# Nanobody replacements against LsrG

The target is autoinducer 2-degrading protein LsrG from Planctomycetota: MPQPEFAIAVTFEIKPEFVEQFHARILQQATDSLTKEPGCCQFDVLLDEAVPTTFFLYETYVDAAAFDAHKQTEHFADYDRAVADWVIGKSVRRLKMVSRS

The starting nanobody, numbered sequentially along its chain: QVQLVESGGGLVQAGGSLRLSCAVSGRTDSIDAMGWFRQAPGKEREFVAGINLIDDSTYVADSAKGRFTISRDNAKNSVYLQMDSLKPEDTALYYCAAAETSWIRIGNWAEYMDYWGQGTQVTVSS

Here is the predicted structure of the unmutated complex.
């Protein structure tokens, strides 16, 4: 199994009327990354239990170069375009993997 | 500490294309997002397109969707606005702006921008 050295944490706030569409679309993106990108190690999709319009993504990659490759895929570009109108707000953090359990 | 300089504006006929550039200097490693805005005479400034510099996700205003593309060049610390199928309604002063935070409400990009350029004029003739 690849040892991930790089992580991305994403928070989305989604327009209430598009939550169901976003949920379906982000699960497809997770599958696409995990199946089409050798450098994508993990792509977890979480819903905030208290705020049903908030999604959290935890993604890990072999290294920063693998994340650069992820950003250049057609499936990411398609996903980014598809969801853009559904998003109220977004935050992205780059993280270095310092330990794993 | 961060300076933004727009270039690439000019006069173009309807249906034509222009590419705007925004050169970023100073403390560029603190910038997480950038956007393009425009202001026509007598109108309020409006958001045109934005890019998150961490994951390269992009957002384009409805008035520009399908016609304008925002992109960046990490090597040059530059952000670009490719404008195709230009219309007279696109005539405006175009500004680039930058934010130190990646958290942005999409409808409120301007509220998060910490730095603004001086603008470059785009004029589209019919």
């Amino acid at each position: 199994m690849p040892q991930p050295e790089f992580a991305i944490a994403v928070t989305f706030e989604i327009k209430p009327e598009f939550v169901e569409q976003f949920h379906a679309r982000i699960l497809q993106q997770a599958t696409d990354s995990l199946t089409k990108e050798p450098g994508c190690c993990q792509f977890d999709v979480l819903l905030d239990e208290a705020v049903p319009t908030t999604f959290f993504l935890y993604e890990t990659y072999v290294d920063a170069a693998a994340f650069d490759a992820h950003k250049q895929t057609e499936h990411f570009a398609d996903y980014d375009r598809a969801v853009a109108d559904w998003v109220i707000g977004k935050s992205v953090r780059r993280l270095k993997m310092v330990s794993r359990s | 500490q961060v300076q933004l300089v727009e270039s690439g504006g000019g006069l173009v006929q309807a249906g034509g294309s222009l590419r705007l550039s925004c050169a970023v200097s100073g403390r560029t490693d603190s910038i997480d997002a950038m956007g393009w805005f425009r202001q026509a005479p007598g109108k309020e400034r409006e958001f045109v397109a934005g890019i998150n510099l961490i994951d390269d996700s992009t957002y384009v205003a409805d008035s520009a969707k399908g016609r304008f593309t925002i992109s960046r060049d990490n090597a040059k610390n530059s952000v670009y606005l490719q404008m195709d199928s230009l219309k007279p309604e696109d005539t405006a002063l175009y500004y680039c702006a930058a934010a130190e935070t990646s958290w942005i409400r999409i409808g409120n990009w301007a509220e998060y921008m910490d730095y603004w350029g001086q603008g470059t004029q785009v004029t589209v003739s019919s």

All structures and effects described here are computed predictions, unverified by experiment.

## D56Y

Q: The binder's Asp56, in CDR2, forms a salt bridge with the target's Lys71. What happens with tyrosine here?

A: Predicted binding is reduced, and the model finds no reliable pose. Tyrosine is neutral, so the lost charge pairing is a likely cause.

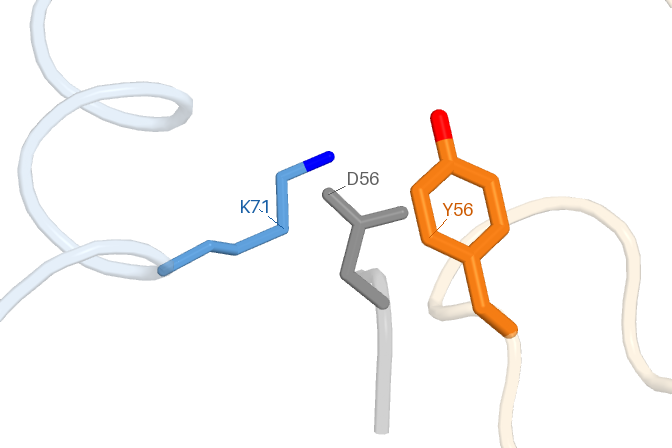
D56Y near Lys71, with the old side chain gray, the new one orange and target residues blue. The close-ups each come from a single predicted structure, whose polar contacts are dashed; the description keeps to bonds found in a majority of the models.

## I54Q

Q: Ile54 in CDR2 rests against the target's Val92. How does glutamine fare?

A: Predicted binding is greatly reduced, leaving the placement uncertain. A polar amide probably suits this hydrophobic strand residue poorly.

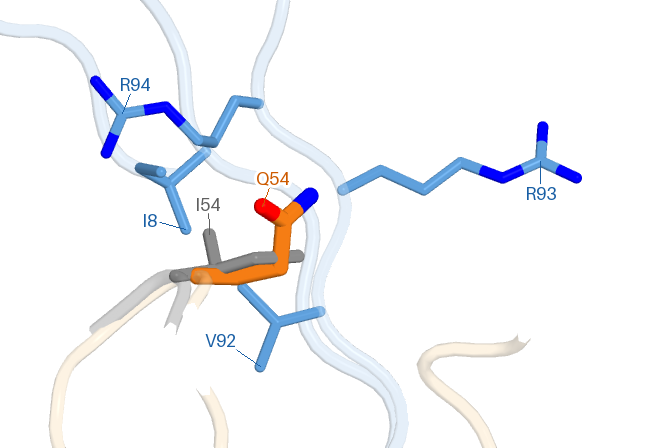
I54Q near target Ile8, Val92, Arg93 and Arg94.

## E100P + R105I + I106R

Q: In CDR3, Glu100 has no steady contact and Arg105 grazes the target's Ile88 and Gly89. Ile106 touches target Val87 and Ile88, sharing a backbone hydrogen bond with the latter. What follows from replacing all three?

A: The variant has reduced predicted binding and no dependable pose. Arginine may suit the hydrophobic patch poorly, or proline may distort the loop.

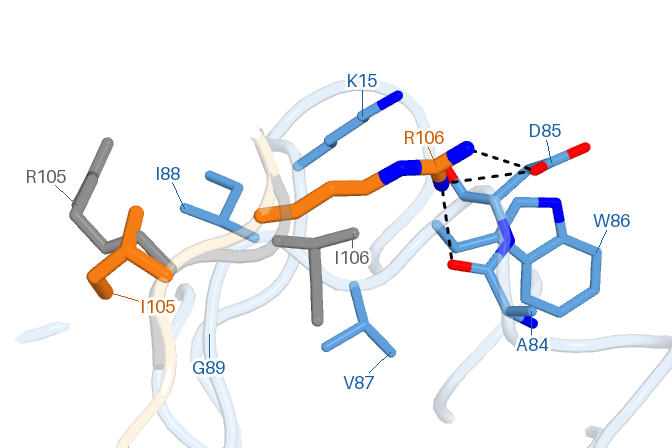
I106R and R105I near target Val87, Ile88 and Gly89.

## I54V + S102D + I104L

Q: Ile54 touches the target's Val92, while CDR3's Ser102 and Ile104 hydrogen-bond to the backbone of target Val92 and Lys90, respectively. What do these modest replacements do?

A: Predicted binding is sharply reduced, with no trustworthy arrangement. Aspartate lacks serine's hydrogen-donating hydroxyl, though either reshaped hydrophobic side chain could also contribute.

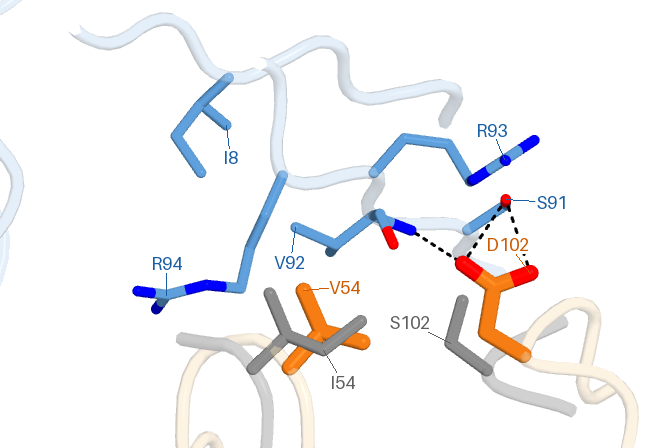
I54V and S102D near target Ser91, Val92 and Arg93.

## N52S + I104V

Q: Asn52 in CDR2 lies against the target's Val92, and Ile104 pairs backbones with target Lys90. What if both shrink?

A: The model cannot place this variant confidently, and predicted binding is much reduced. Smaller side chains might leave the loops less well supported.

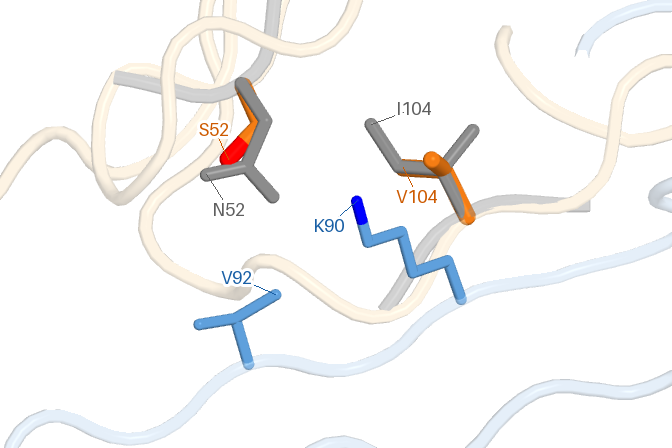
I104V and N52S near target Lys90 and Val92.

## D55F + Y59R + S102D

Q: In CDR2, Asp55 forms a salt bridge with the target's Lys90, and Tyr59 touches Ala84 on a target helix. How does replacing both, along with the hydrogen-bonding Ser102, turn out?

A: Predicted binding is strongly reduced, and no clear pose emerges. Removing a negative charge and adding a positive one near Lys90 may be unfavorable.

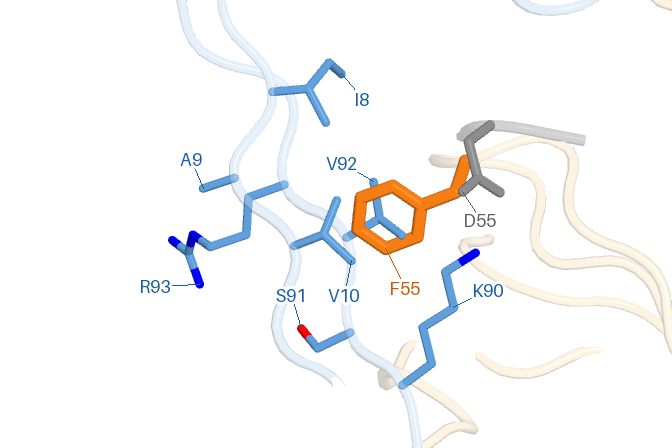
D55F overlaid on the parent's pose, near target Ile8, Lys90 and Val92.

## D55E + Y59F + S102P

Q: Asp55, Tyr59 and Ser102 contact the target's Lys90, Ala84 and Val92, respectively. What about keeping the charge and ring while introducing proline?

A: Greatly reduced predicted binding results, without a settled pose. Proline cannot donate a backbone hydrogen bond, but glutamate's length or the missing tyrosine hydroxyl could matter too.

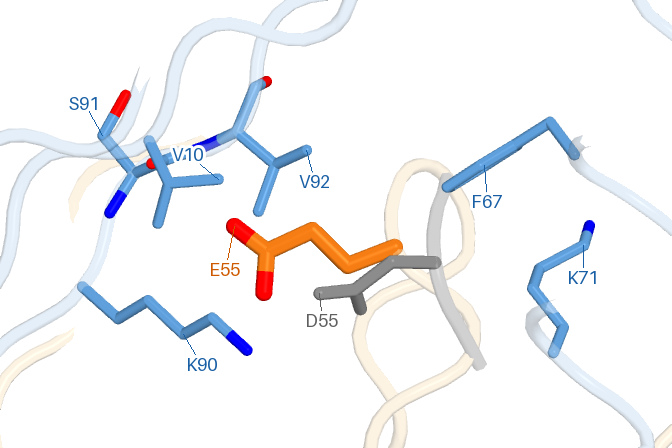
D55E overlaid on the parent's pose, near target Lys71, Lys90 and Val92.

## D55Y + S57V + Y59W

Q: Asp55 and CDR2 neighbor Ser57 both bond to the target's Lys90, while Tyr59 meets target Ala84. What does extra bulk do?

A: Predicted binding is heavily reduced, and the docking is unreliable. Lys90 loses two polar partners, and the larger rings may cause crowding.

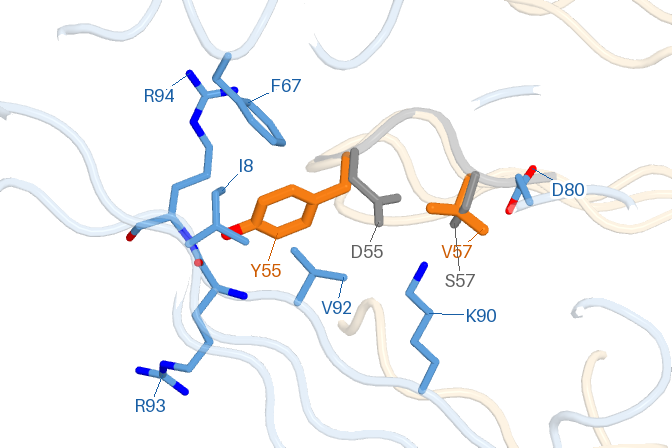
D55Y and S57V overlaid on the parent's pose, near target Asp80, Lys90 and Val92.

## N52D + D55T

Q: Asn52 touches the target's Val92, and Asp55 pairs with target Lys90. What if the negative charge moves to position 52?

A: Predicted binding is improved, and this variant becomes the parent sequence. Asp52 takes over the salt bridge, while Thr55 hydrogen-bonds to Lys90 and touches Val92. Threonine's hydroxyl and methyl plausibly suit these contrasting neighbors, although neither replacement is tested alone.

Ser57 gains a hydrogen bond to target Asp80 as the binder's Thr58 loses one. Ser102 pairs backbones with Val92, and Ile106 loses contact with target Val87.

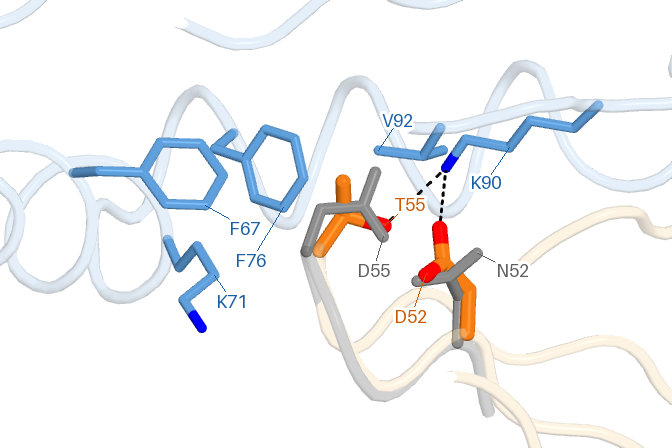
D55T and N52D near target Lys71, Lys90 and Val92.

## R105Y + I106Y + N108R

Q: In CDR3, Arg105 brushes the target's Glu13, Ile88 and Gly89, Ile106 pairs backbones with Ile88, and Asn108 has no steady contact. How do two tyrosines and an arginine compare?

A: They give reduced predicted binding. Tyr105 meets Ile88, Tyr106 keeps the backbone bond and reaches target Val87 and Lys90, and Arg108 finds no partner. The binder's Tyr59 loses target Ala84 and Val87, which may outweigh the gains.

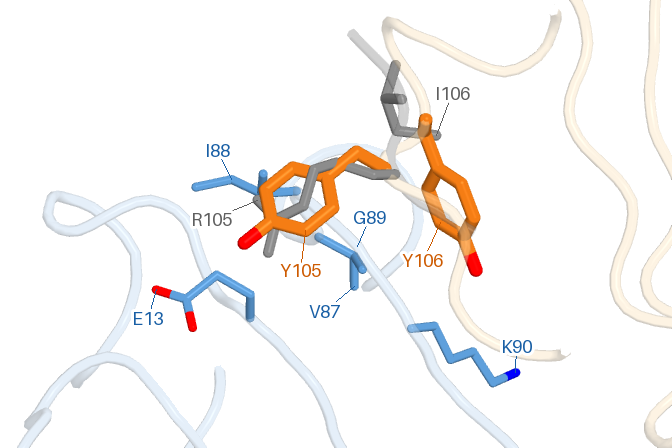
I106Y and R105Y near target Val87, Ile88 and Lys90.

## N108R

Q: Asn108 makes no lasting target contact. What does arginine do by itself?

A: Predicted binding is severely reduced, with no convincing pose. Contacts do not explain this, or why the preceding combination suffers less.

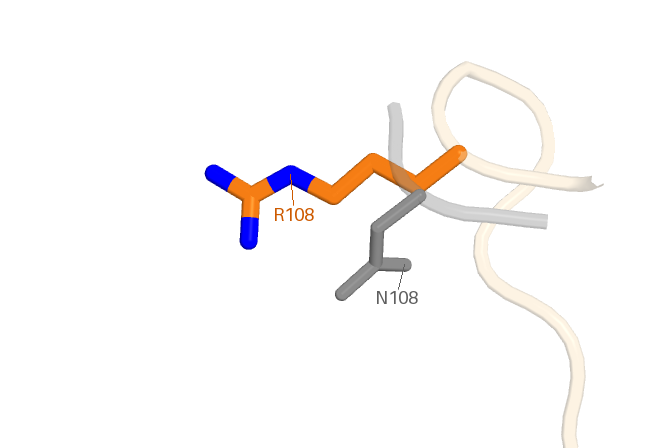
N108R, with no target residue close enough to draw.

## D52S + I106T

Q: Asp52 pairs with the target's Lys90, and Ile106 shares a backbone bond with target Ile88. What happens with small hydroxyl side chains?

A: This pair leaves predicted binding much reduced and the pose unresolved. Serine removes the salt bridge, a plausible cause, although threonine also sacrifices hydrophobic surface.

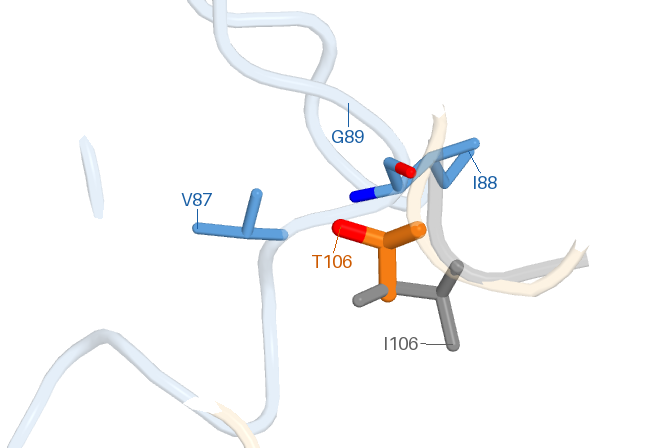
I106T overlaid on the parent's pose, near target Val87, Ile88 and Gly89.

## I106Y

Q: Ile106 holds the backbone of the target's Ile88. How does tyrosine alone perform?

A: Predicted binding is reduced. Tyr106 keeps that bond and touches target Val87, Ile88 and Gly89, but the binder's Tyr59 again loses Val87. The two rings may compete for that surface.

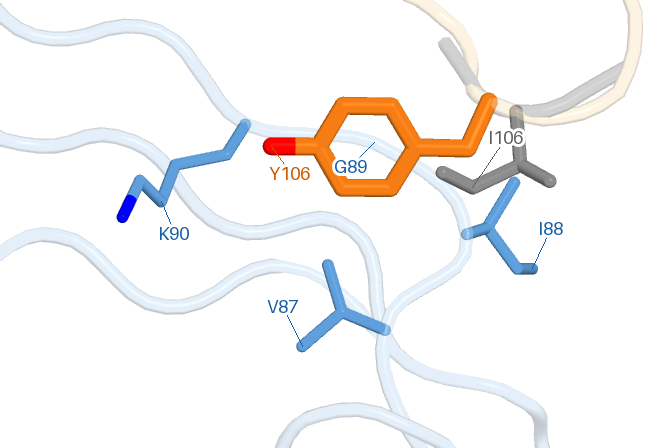
I106Y near target Val87, Ile88, Gly89 and Lys90.

## L53G + W103R + R105Y

Q: Leu53 in CDR2 has no steady contact, Trp103 in CDR3 rests on the target's Ser91, and Arg105 skims target Glu13, Ile88 and Gly89. What comes of replacing them together?

A: With improved predicted binding, this becomes the parent sequence. Tyr105 lies against Ile88, Arg103 grazes target Lys90 and Ser91, and Gly53 lightly touches target Arg94. A like-charge approach between binder Arg72 and target Lys71 disappears. Better hydrophobic contact and less repulsion may help, but no single replacement can be credited.

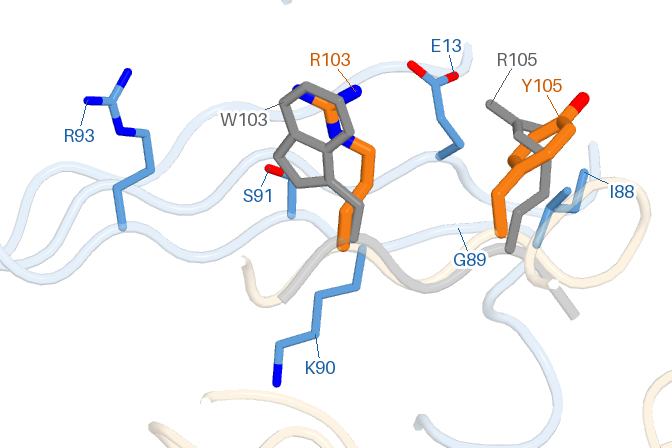
R105Y and W103R near target Glu13, Ile88 and Ser91.

## T55A + Y105D

Q: Thr55 contacts the target's Lys90 and Val92, and Tyr105 covers target Ile88. What do alanine and aspartate bring?

A: Predicted binding is drastically reduced, and placement becomes doubtful. Alanine cannot make threonine's hydrogen bond, and aspartate probably suits hydrophobic Ile88 poorly.

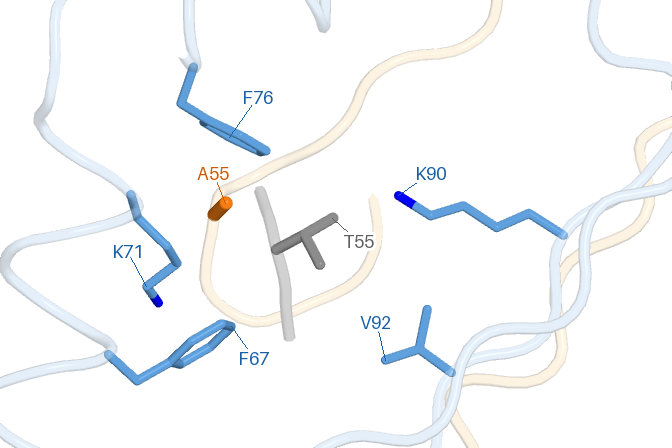
T55A overlaid on the parent's pose, near target Phe67, Lys90 and Val92.

## S57N

Q: Ser57 hydrogen-bonds to both Asp80 and Lys90 of the target. How does another polar residue do?

A: Asparagine yields greatly reduced predicted binding and no firm pose. Serine's compact hydroxyl can both donate and accept, and the larger amide probably cannot fit the same geometry.

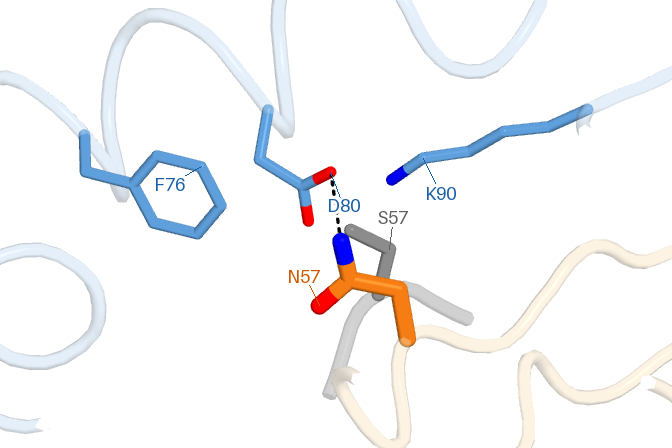
S57N near target Phe76, Asp80 and Lys90.

## T55Q + S57K

Q: Thr55 and Ser57 both hydrogen-bond to the target's Lys90. What if both grow longer?

A: Predicted binding is steeply reduced, without a credible pose. Both may overshoot their partners, and the new lysine could repel Lys90.

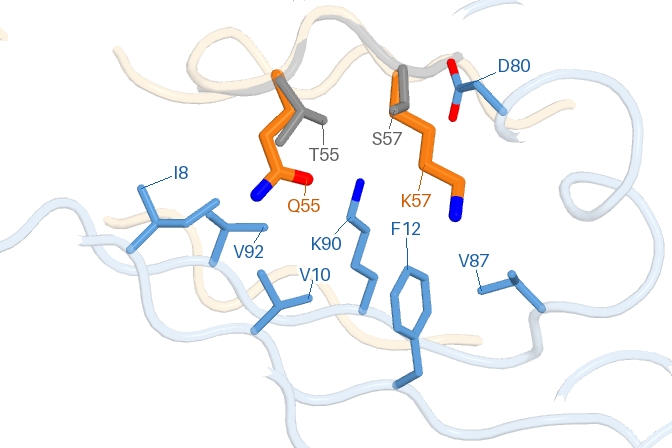
T55Q and S57K overlaid on the parent's pose, near target Asp80, Lys90 and Val92.

## W109F

Q: Trp109 in CDR3 has no steady target contact. What does a smaller ring do?

A: Predicted binding is improved, and the replacement is kept. Phe109 also stays off the target, while Arg103 settles against target Ser91 and Ile54 loses target Arg93. The effect may be indirect, through loop shape.

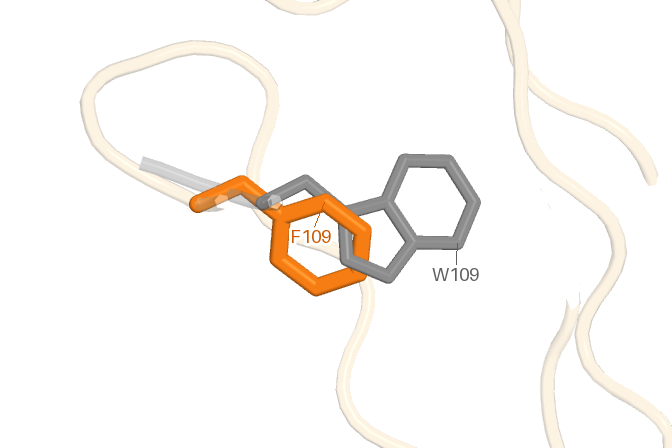
W109F, with no target residue close enough to draw.

## The resulting design and the target's preferences

The best design carries N52D + L53G + D55T + W103R + R105Y + W109F. Its predicted binding is greatly improved over the start, with moderate confidence in the interface.

Its sequence: QVQLVESGGGLVQAGGSLRLSCAVSGRTDSIDAMGWFRQAPGKEREFVAGIDGITDSTYVADSAKGRFTISRDNAKNSVYLQMDSLKPEDTALYYCAAAETSRIYIGNFAEYMDYWGQGTQVTVSS

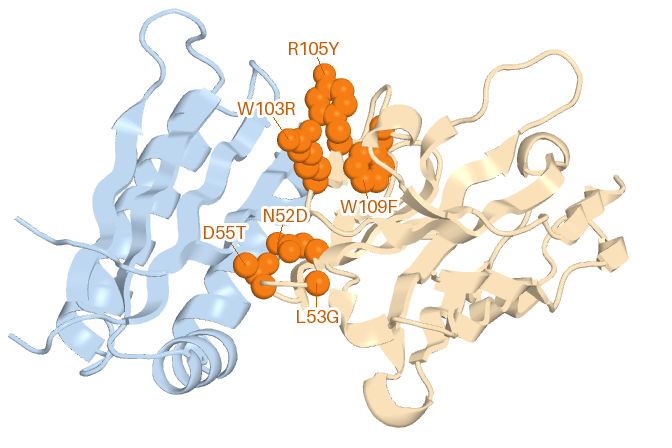
The final complex, with the target pale blue, the binder pale orange and changed side chains as orange spheres.

The predictions favor a CDR3 whose backbone, at positions 102, 104 and 106, pairs with the target's Val92, Lys90 and Ile88. Around Lys90, they favor short polar binder residues: Asp52, Thr55 and Ser57, the last also reaching target Asp80.

Hydrophobic contact comes from Ile54 against target Phe67 and Val92, and Tyr59 against target Ala84 and Val87. The binder's Asp32, Asp56, Asp62 and Lys65 form salt bridges with target Arg94, Lys71, Lys15 and Asp85, respectively, though only Asp56 is tested.

The predictions argue against glutamine at binder position 54, tyrosine at 56 or 106, larger residues at 57 and arginine at 108. Extra contacts do not guarantee a gain, and positions without contacts can still matter.